The surface the binder covers has two parts: a long helix with polar, charged and hydrophobic side chains, and a neighbouring stretch of β-strand. The target is a YbaB/EbfC family nucleoid-associated protein from Bacteroidota, and the binder is a nanobody. All structures and binding effects described here come from computation, not experiment.

Target sequence: MLNKLMGNLGPMKEVMDNTKKKLGAISVKGEAERGLVIVYANGNRRITEININQKLMDDGDKEAIEELVQIAINKALEHADSVNEMEMASAARNMIPGMF

Starting nanobody: QVQLAESGGGLVQPGGSLRLSCSASGGTDSIKLMGWYRQAPGKQRELVASILMSDETGTNYADSVKGRFTISRDNVEKRVYLEMNNLKPEDTAVYYCNAFAQLENYWGQGTQVTVSS

In silico complex, binder last:
């Protein structure tokens, strides 16, 4: 097992690097309050955009806005985490079929 | 172990609509993500759409289907739908339901969608 893994380190790194690039191109979102706050993240768990509806800015108070942004961020990160794990599991299975 | 059952495929004319359904059973409380993939002859399997089980607004779509396809879910029955509108010949493929649970990907057996005049 260990010796086989040591012999495969180069190809494993290449697959992992390619998977990270693929994940960087995936866009996921989290929403709060029926879309008044929308947060986008990529598959590498990086926030890429925060969109707060102008009505919320006009009508909401600071604490409500902050709370809704936090909710949307955590939903976006949950989505990003799930997609990241899904793609990493798929990539790992393809590198060593029948191994493990 | 999660088991997936798909339905709703078929033959449809260009511009038509289809609704795919996928029901999940067996250990479904651990499912984090469900979605649809498709594979056309001679091509690699590609993601079509995915949806979070914890938040139905947590959706992701391939660029080629944005605005035409909608993924949704029914929390009560652990069922995921793909509403496909304005279908095009290039949408012809075997569509696979996918579930991700406990670091494992699970797949249905696939349903054929054919868009032809």
């Amino acid at each position: 097992m260990l010796n086989k893994l040591m012999g495969n380190l180069g190809p494993m790194k290449e697959v992992m690097d390619n998977t990270k690039k693929k994940l960087g191109a995936i866009s996921v979102k989290g929403e709060a309050e029926r879309g008044l706050v929308i947060v986008y993240a990529n598959g590498n768990r990086r926030i890429t955009e925060i969109n707060i509806n102008q009505k919320l800015m006009d009508d909401g108070d600071k604490e409500a806005i902050e709370e809704l942004v936090q909710i949307a961020i955590n939903k976006a990160l949950e989505h990003a985490d799930s997609v990241n794990e899904m793609e990493m599991a798929s990539a790992a299975r393809n590198m060593i079929p029948g191994m493990f | 172990q999660v088991q997936l059952a798909e339905s709703g495929g078929g033959l449809v004319q260009p511009g038509g609509s289809l609704r795919l359904s996928c029901s999940a059973s067996g250990g479904t409380d651990s499912i984090k993500l469900m979605g649809w993939y498709r594979q056309a002859p001679g091509k690699q399997r590609e993601l079509v759409a995915s949806i979070l089980m914890s938040d139905e607004t947590g959706t992701n779509y391939a660029d080629s289907v944005k605005g035409r396809f909608t993924i949704s879910r029914d929390n009560v029955e652990k069922r995921v739908y793909l509403e496909m509108n304005n279908l095009k010949p290039e949408d012809t493929a075997v569509y696979y339901c996918n579930a991700f649970a406990q670091l494992e990907n699970y797949w249905g057996q696939g349903t054929q969608v054919t868009v032809s005049s």

Residues are numbered sequentially along each chain, not by an antibody scheme. Each step modifies the running best, initially the starting nanobody, which cannot be placed reliably on the target.

## Step 1: Arginine at 54

S54R, in CDR2, gives a comparable predicted binder and is not kept. A long, positive side chain replaces a small hydroxyl, but neither version has a dependable pose from which to read contacts.

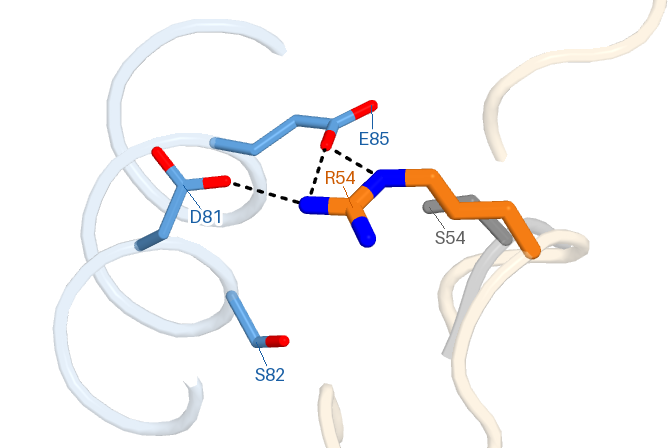
S54R near target Asp81, Ser82 and Glu85, with the old binder laid onto the new pose (old side chain gray, new orange, target residues blue). Throughout, dashed lines are the polar contacts of just the one model drawn; the text follows the consensus of the predictions, so the two can differ.

## Step 2: Glycine at 103

L103G, in CDR3, makes a better predicted binder and becomes the running best. The nanobody now has a defined pose, with Gly103 just grazing target Ala89. So faint a contact suggests that the benefit lies in removing bulk or freeing the loop.

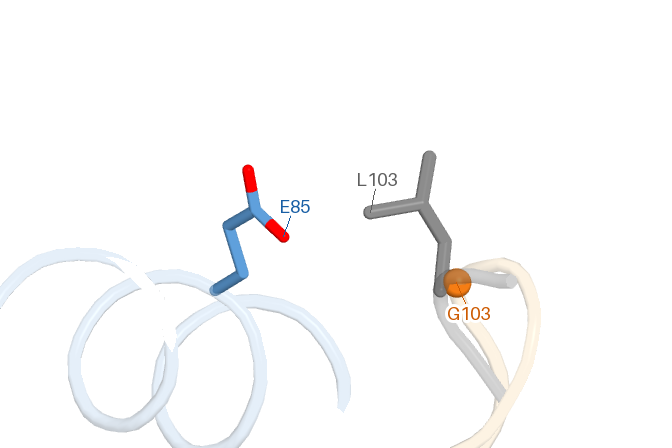
L103G beside target Glu85.

## Step 3: Valine at 58

With G58V, in CDR2, the nanobody is a far poorer predicted binder. Gly58 lies lightly against target Lys29 and His79, and with valine the placement becomes uncertain. A branched side chain may not fit between strand and helix, or the loop may need glycine's backbone freedom.

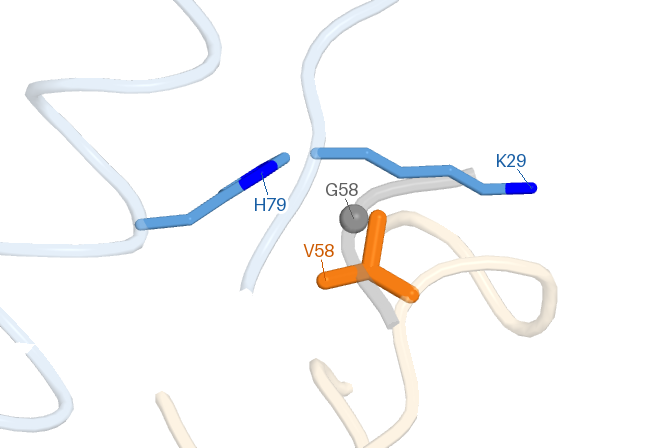
G58V with target Lys29 and His79.

## Step 4: Glutamine at 105

N105Q, in CDR3, yields a much poorer predicted binder. Asn105 hydrogen-bonds to the backbone of target Met86, whereas the variant has no reliable pose. Glutamine carries the same amide one carbon farther out, so reach probably matters here.

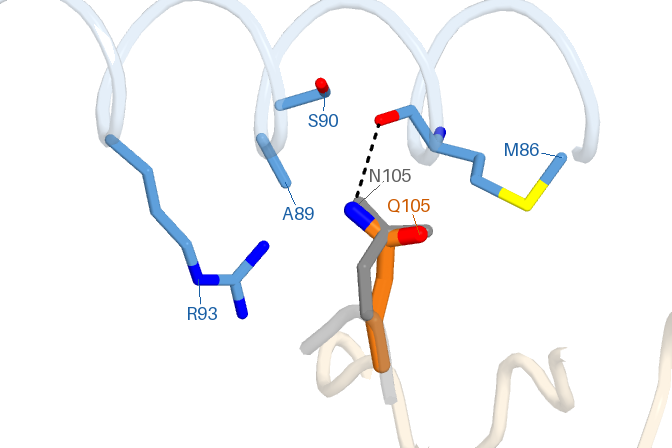
N105Q with target Met86, Ala89, Ser90 and Arg93.

## Step 5: Positions 33 and 59

L33F/T59I is a far poorer predicted binder, with no settled placement. Beforehand, Leu33 of CDR1 rests on target Ser82, Val83 and Met86, while Thr59 of CDR2 brushes target Val28, Lys29 and His79. Both substitutions add bulk, and this step alone cannot separate their effects.

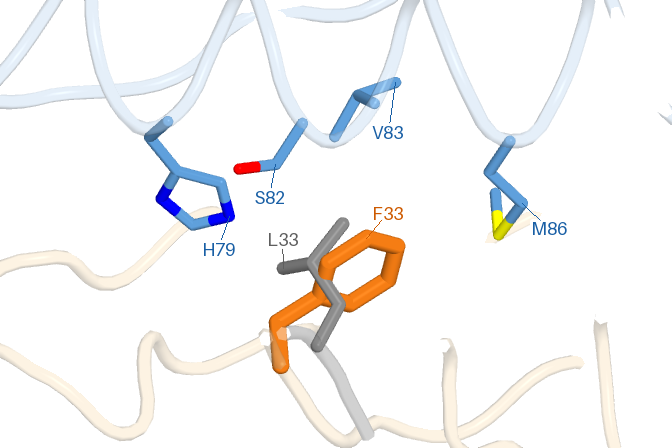
L33F with target His79, Ser82, Val83 and Met86.

## Step 6: Histidine at 54

S54H leaves predicted binding about the same and is not retained. Ser54 hydrogen-bonds to target Glu78, while histidine finds no lasting partner. Elsewhere, binder Arg45 gains packing against target Phe100, and binder Thr57 loses it against target Glu31. These changes may offset one another, or each may count for little.

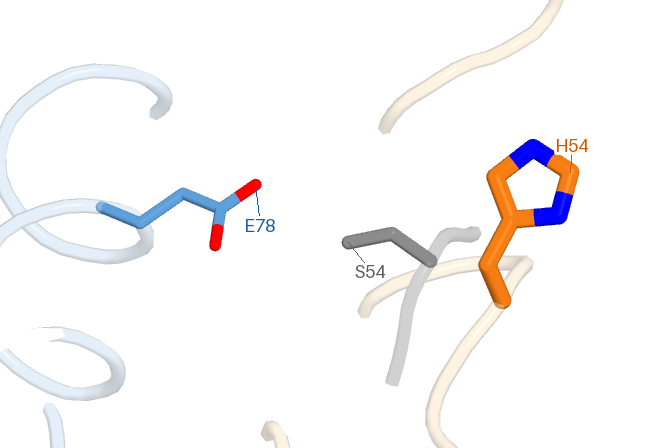
S54H beside target Glu78.

## Step 7: Positions 58 and 105

G58A/N105Y produces a much poorer predicted binder. No trustworthy pose remains to preserve Gly58's light contact with target Lys29 and His79, or Asn105's bond to the target Met86 backbone. Both positions have already responded badly to a larger residue, so either substitution could be responsible.

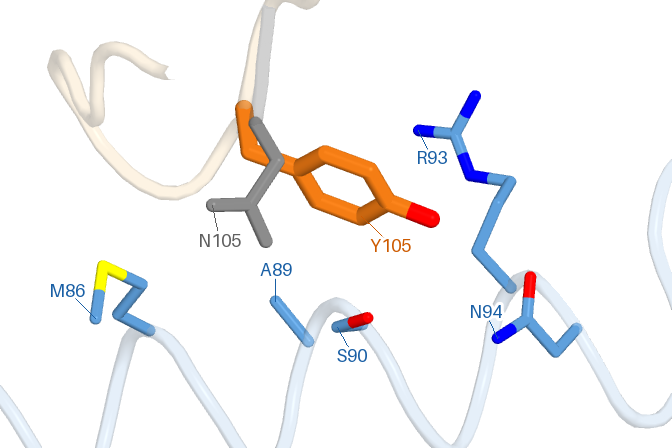
N105Y near target Met86, Ala89, Ser90, Arg93 and Asn94, with the variant laid onto the earlier design's pose.

## Step 8: Phenylalanine at 33

L33F by itself gives a far poorer predicted binder. Leucine's packing on target Ser82, Val83 and Met86 gives way to an uncertain pose, probably because a rigid aromatic ring fits this patch badly. This substitution suffices to explain step 5, though the effect of T59I remains unknown.

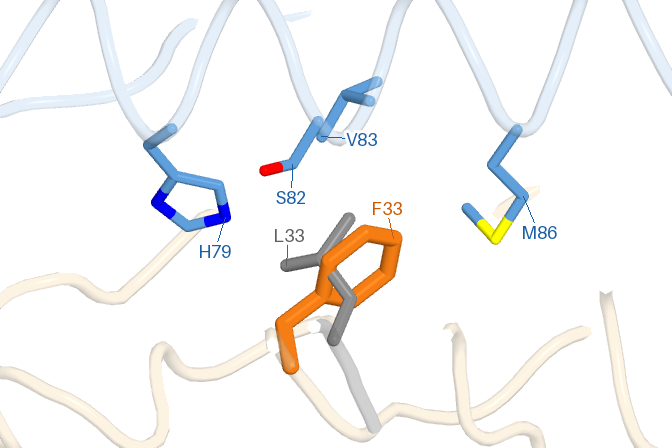
The single substitution L33F with target His79, Ser82, Val83 and Met86.

## Step 9: Threonine at 54

S54T is an equivalent predicted binder, so serine stays. Threonine keeps a hydroxyl but loses the hydrogen bond to target Glu78 and makes no consistent contact in its place. That bond appears to contribute little.

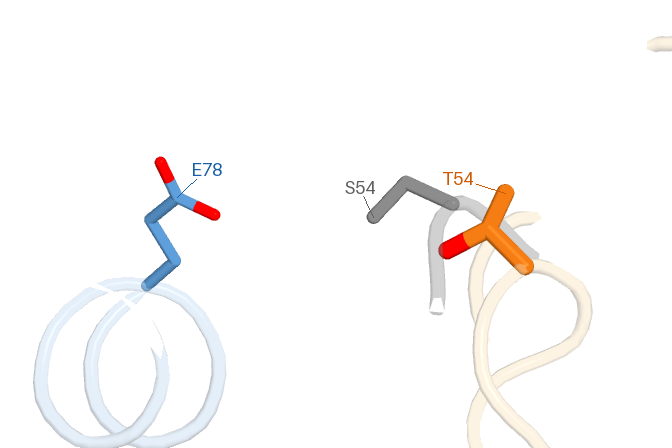
S54T beside target Glu78.

## Step 10: Positions 52 and 103

L52M/G103D is a better predicted binder, and both substitutions are carried forward. In CDR2, Leu52 packs only against target His79, whereas the longer, flexible methionine also reaches Glu78 and Ser82. Asp103 trades glycine's faint contact with target Ala89 for a place near target Glu85, where like charges should repel. The contacts point to methionine, but the pair cannot establish that.

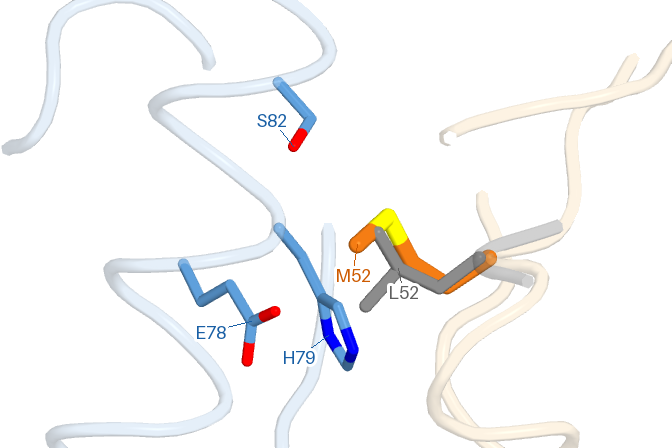
L52M with target Glu78, His79 and Ser82.

## Step 11: Position 103 revisited

The reversal D103G gives a similar predicted binder, and the running best keeps Asp103. Glycine removes the negative charge near target Glu85 and again grazes Ala89. Since the two residues serve about equally, the gain in step 10 most likely comes from L52M.

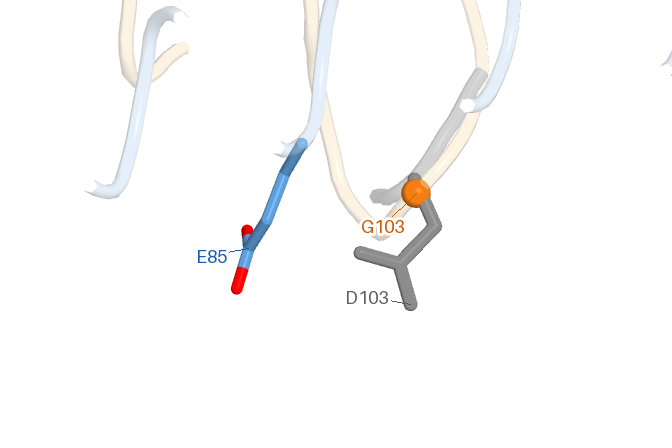
D103G beside target Glu85.

## Step 12: Proline at 59

T59P makes the nanobody a far poorer predicted binder. Thr59 only skims target Val28 and Lys29, yet with proline the pose is no longer dependable. Proline restricts the backbone and lacks an amide hydrogen, which may distort the segment facing the target's strand.

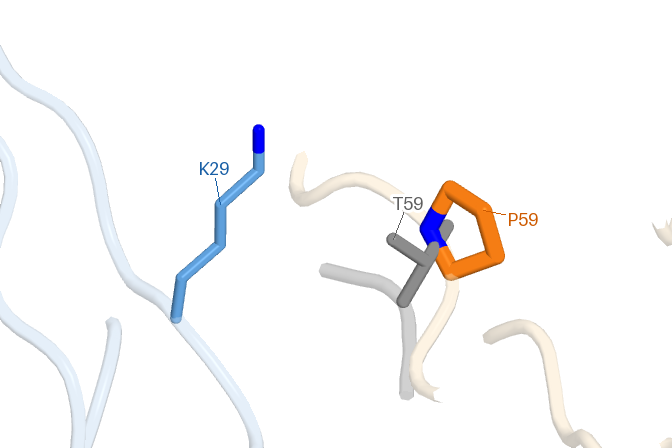
T59P beside target Lys29.

## Step 13: Methionine at 98

N98M, in CDR3, results in a poorer predicted binder. Asn98 makes marginal contact with target Met86, and methionine packs against it more fully. That looks like a sound hydrophobic match, so the contacts do not explain the loss.

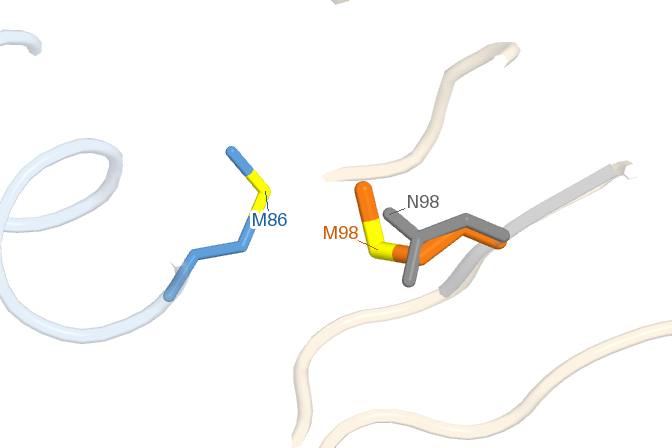
N98M beside target Met86.

## Step 14: Aspartate at 54

With S54D, predicted binding is essentially unchanged, and the running best stands. Aspartate has no persistent partner, and target Glu78 loses both its hydrogen bond to binder Ser54 and its packing with binder Met52. Contact with this glutamate again seems dispensable.

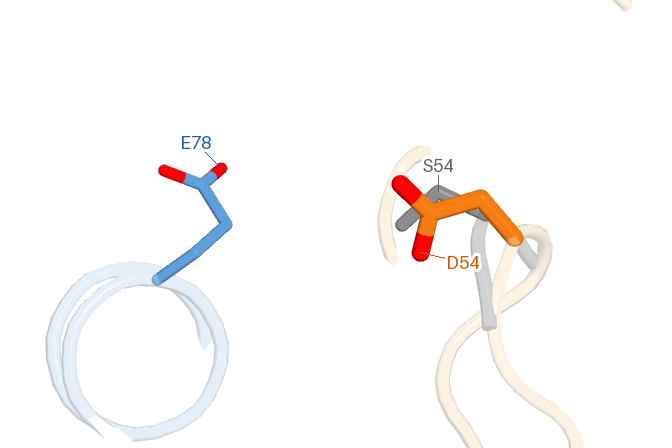
S54D beside target Glu78.

## Step 15: Asparagine at 55

D55N, in CDR2, is a much poorer predicted binder. Asp55 packs against target His79 and hydrogen-bonds to it, while the asparagine variant cannot be placed with confidence. The two side chains are nearly the same size, which suggests that the charged carboxylate, a stronger hydrogen-bond acceptor, is what suits this site.

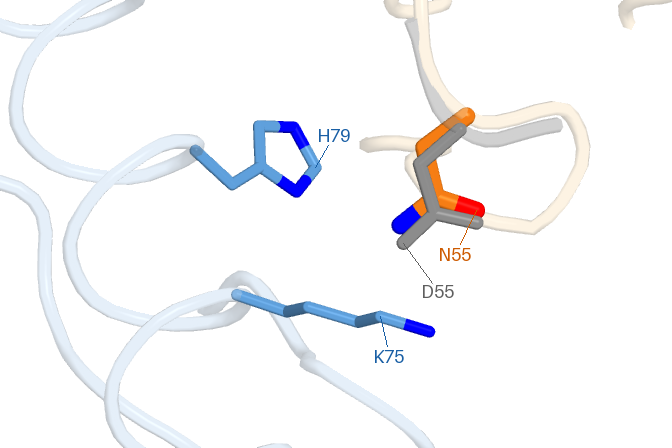
D55N with target Lys75 and His79.

## Step 16: Asparagine at 52

M52N gives a far better predicted binder and becomes the running best. Methionine packs against target Glu78, His79 and Ser82; asparagine keeps only His79, and binder Ser54 loses its bond to Glu78. The gains lie elsewhere: binder Leu47 packs against target Ile26, binder Asn60 against target Val83, and binder Thr57 forms a backbone hydrogen bond with target Lys29.

A compact, polar residue may let CDR2 and the framework settle more closely against the target. Size alone cannot be the rule, however, since methionine appears to improve on the shorter leucine.

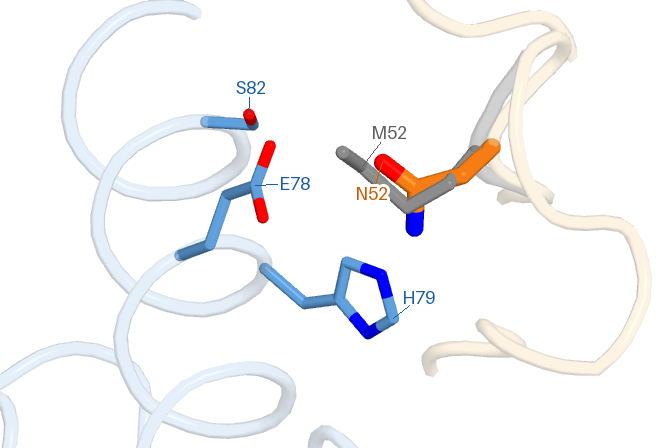
M52N with target Glu78, His79 and Ser82.

## Step 17: Arginine at 57

T57R, in CDR2, yields a comparable predicted binder and is not adopted. Arginine keeps threonine's packing against target Glu31 and adds a salt bridge to it. It also approaches the positive target Arg34 and loses the backbone hydrogen bond with Lys29, so gains and costs plausibly cancel.

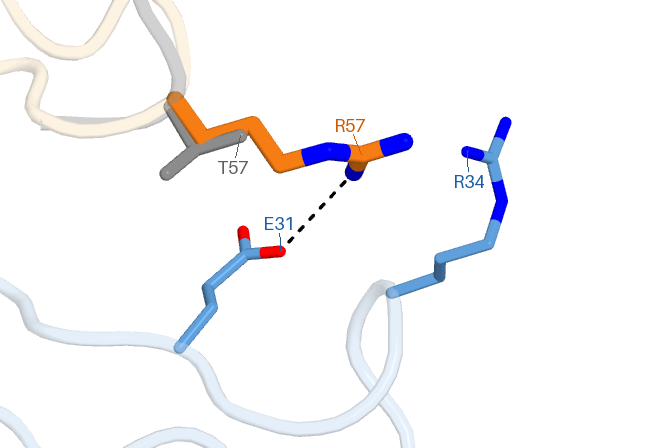
T57R with target Glu31 and Arg34.

## The final design

The best design overall is that of step 16. It carries L52N/G103D relative to the start and is a far better predicted binder, with a confidently modelled interface.

Final nanobody: QVQLAESGGGLVQPGGSLRLSCSASGGTDSIKLMGWYRQAPGKQRELVASINMSDETGTNYADSVKGRFTISRDNVEKRVYLEMNNLKPEDTAVYYCNAFAQDENYWGQGTQVTVSS

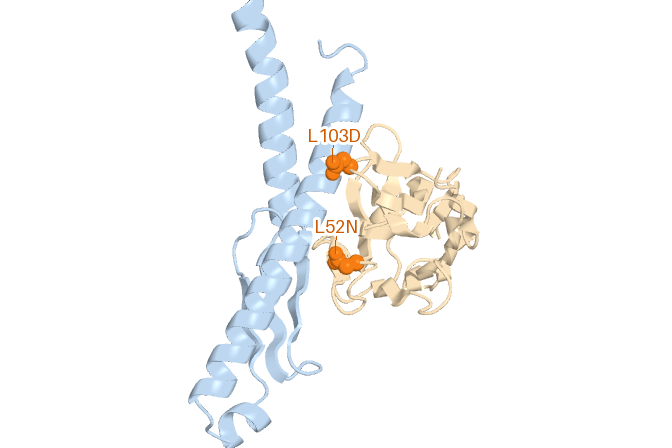
The final complex, with the target pale blue, the binder pale orange and the side chains of L52N/G103D as orange spheres.

## What this target wants

Along the target's helix, the predictions favor a hydrophobic centre around Met86, covered by binder Leu33, Tyr37, Leu47 and Phe100. Polar contacts surround it. Binder Lys32 and Glu104 form salt bridges with target Glu85 and Arg93, respectively, and Tyr37 hydrogen-bonds to target Glu87, though no step tests these three. The clearest binder preferences are aliphatic leucine at 33, a short amide at 105 for the Met86 backbone, and asparagine at 52 with a carboxylate at 55 against target His79.

Along the target's strand, the modelled interface relies heavily on backbone hydrogen bonds, which join binder Thr57, Tyr61 and Asp63 to target Lys29, Ser27 and the adjoining Ala25. Binder Lys66 adds contacts with target Ser27 and Tyr40. Here the predictions favor keeping glycine at 58 and avoiding proline at 59.

Binder position 54 tolerates varied side chains, 57 accepts threonine or arginine, and 103 accepts glycine or aspartate. The predictions disfavor phenylalanine at 33, a neutral amide at 55, valine at 58, methionine at 98, leucine at 103 and a longer amide at 105. Overall, they favor side chains that let the nanobody sit against helix and strand together, even when those side chains touch less of the target themselves.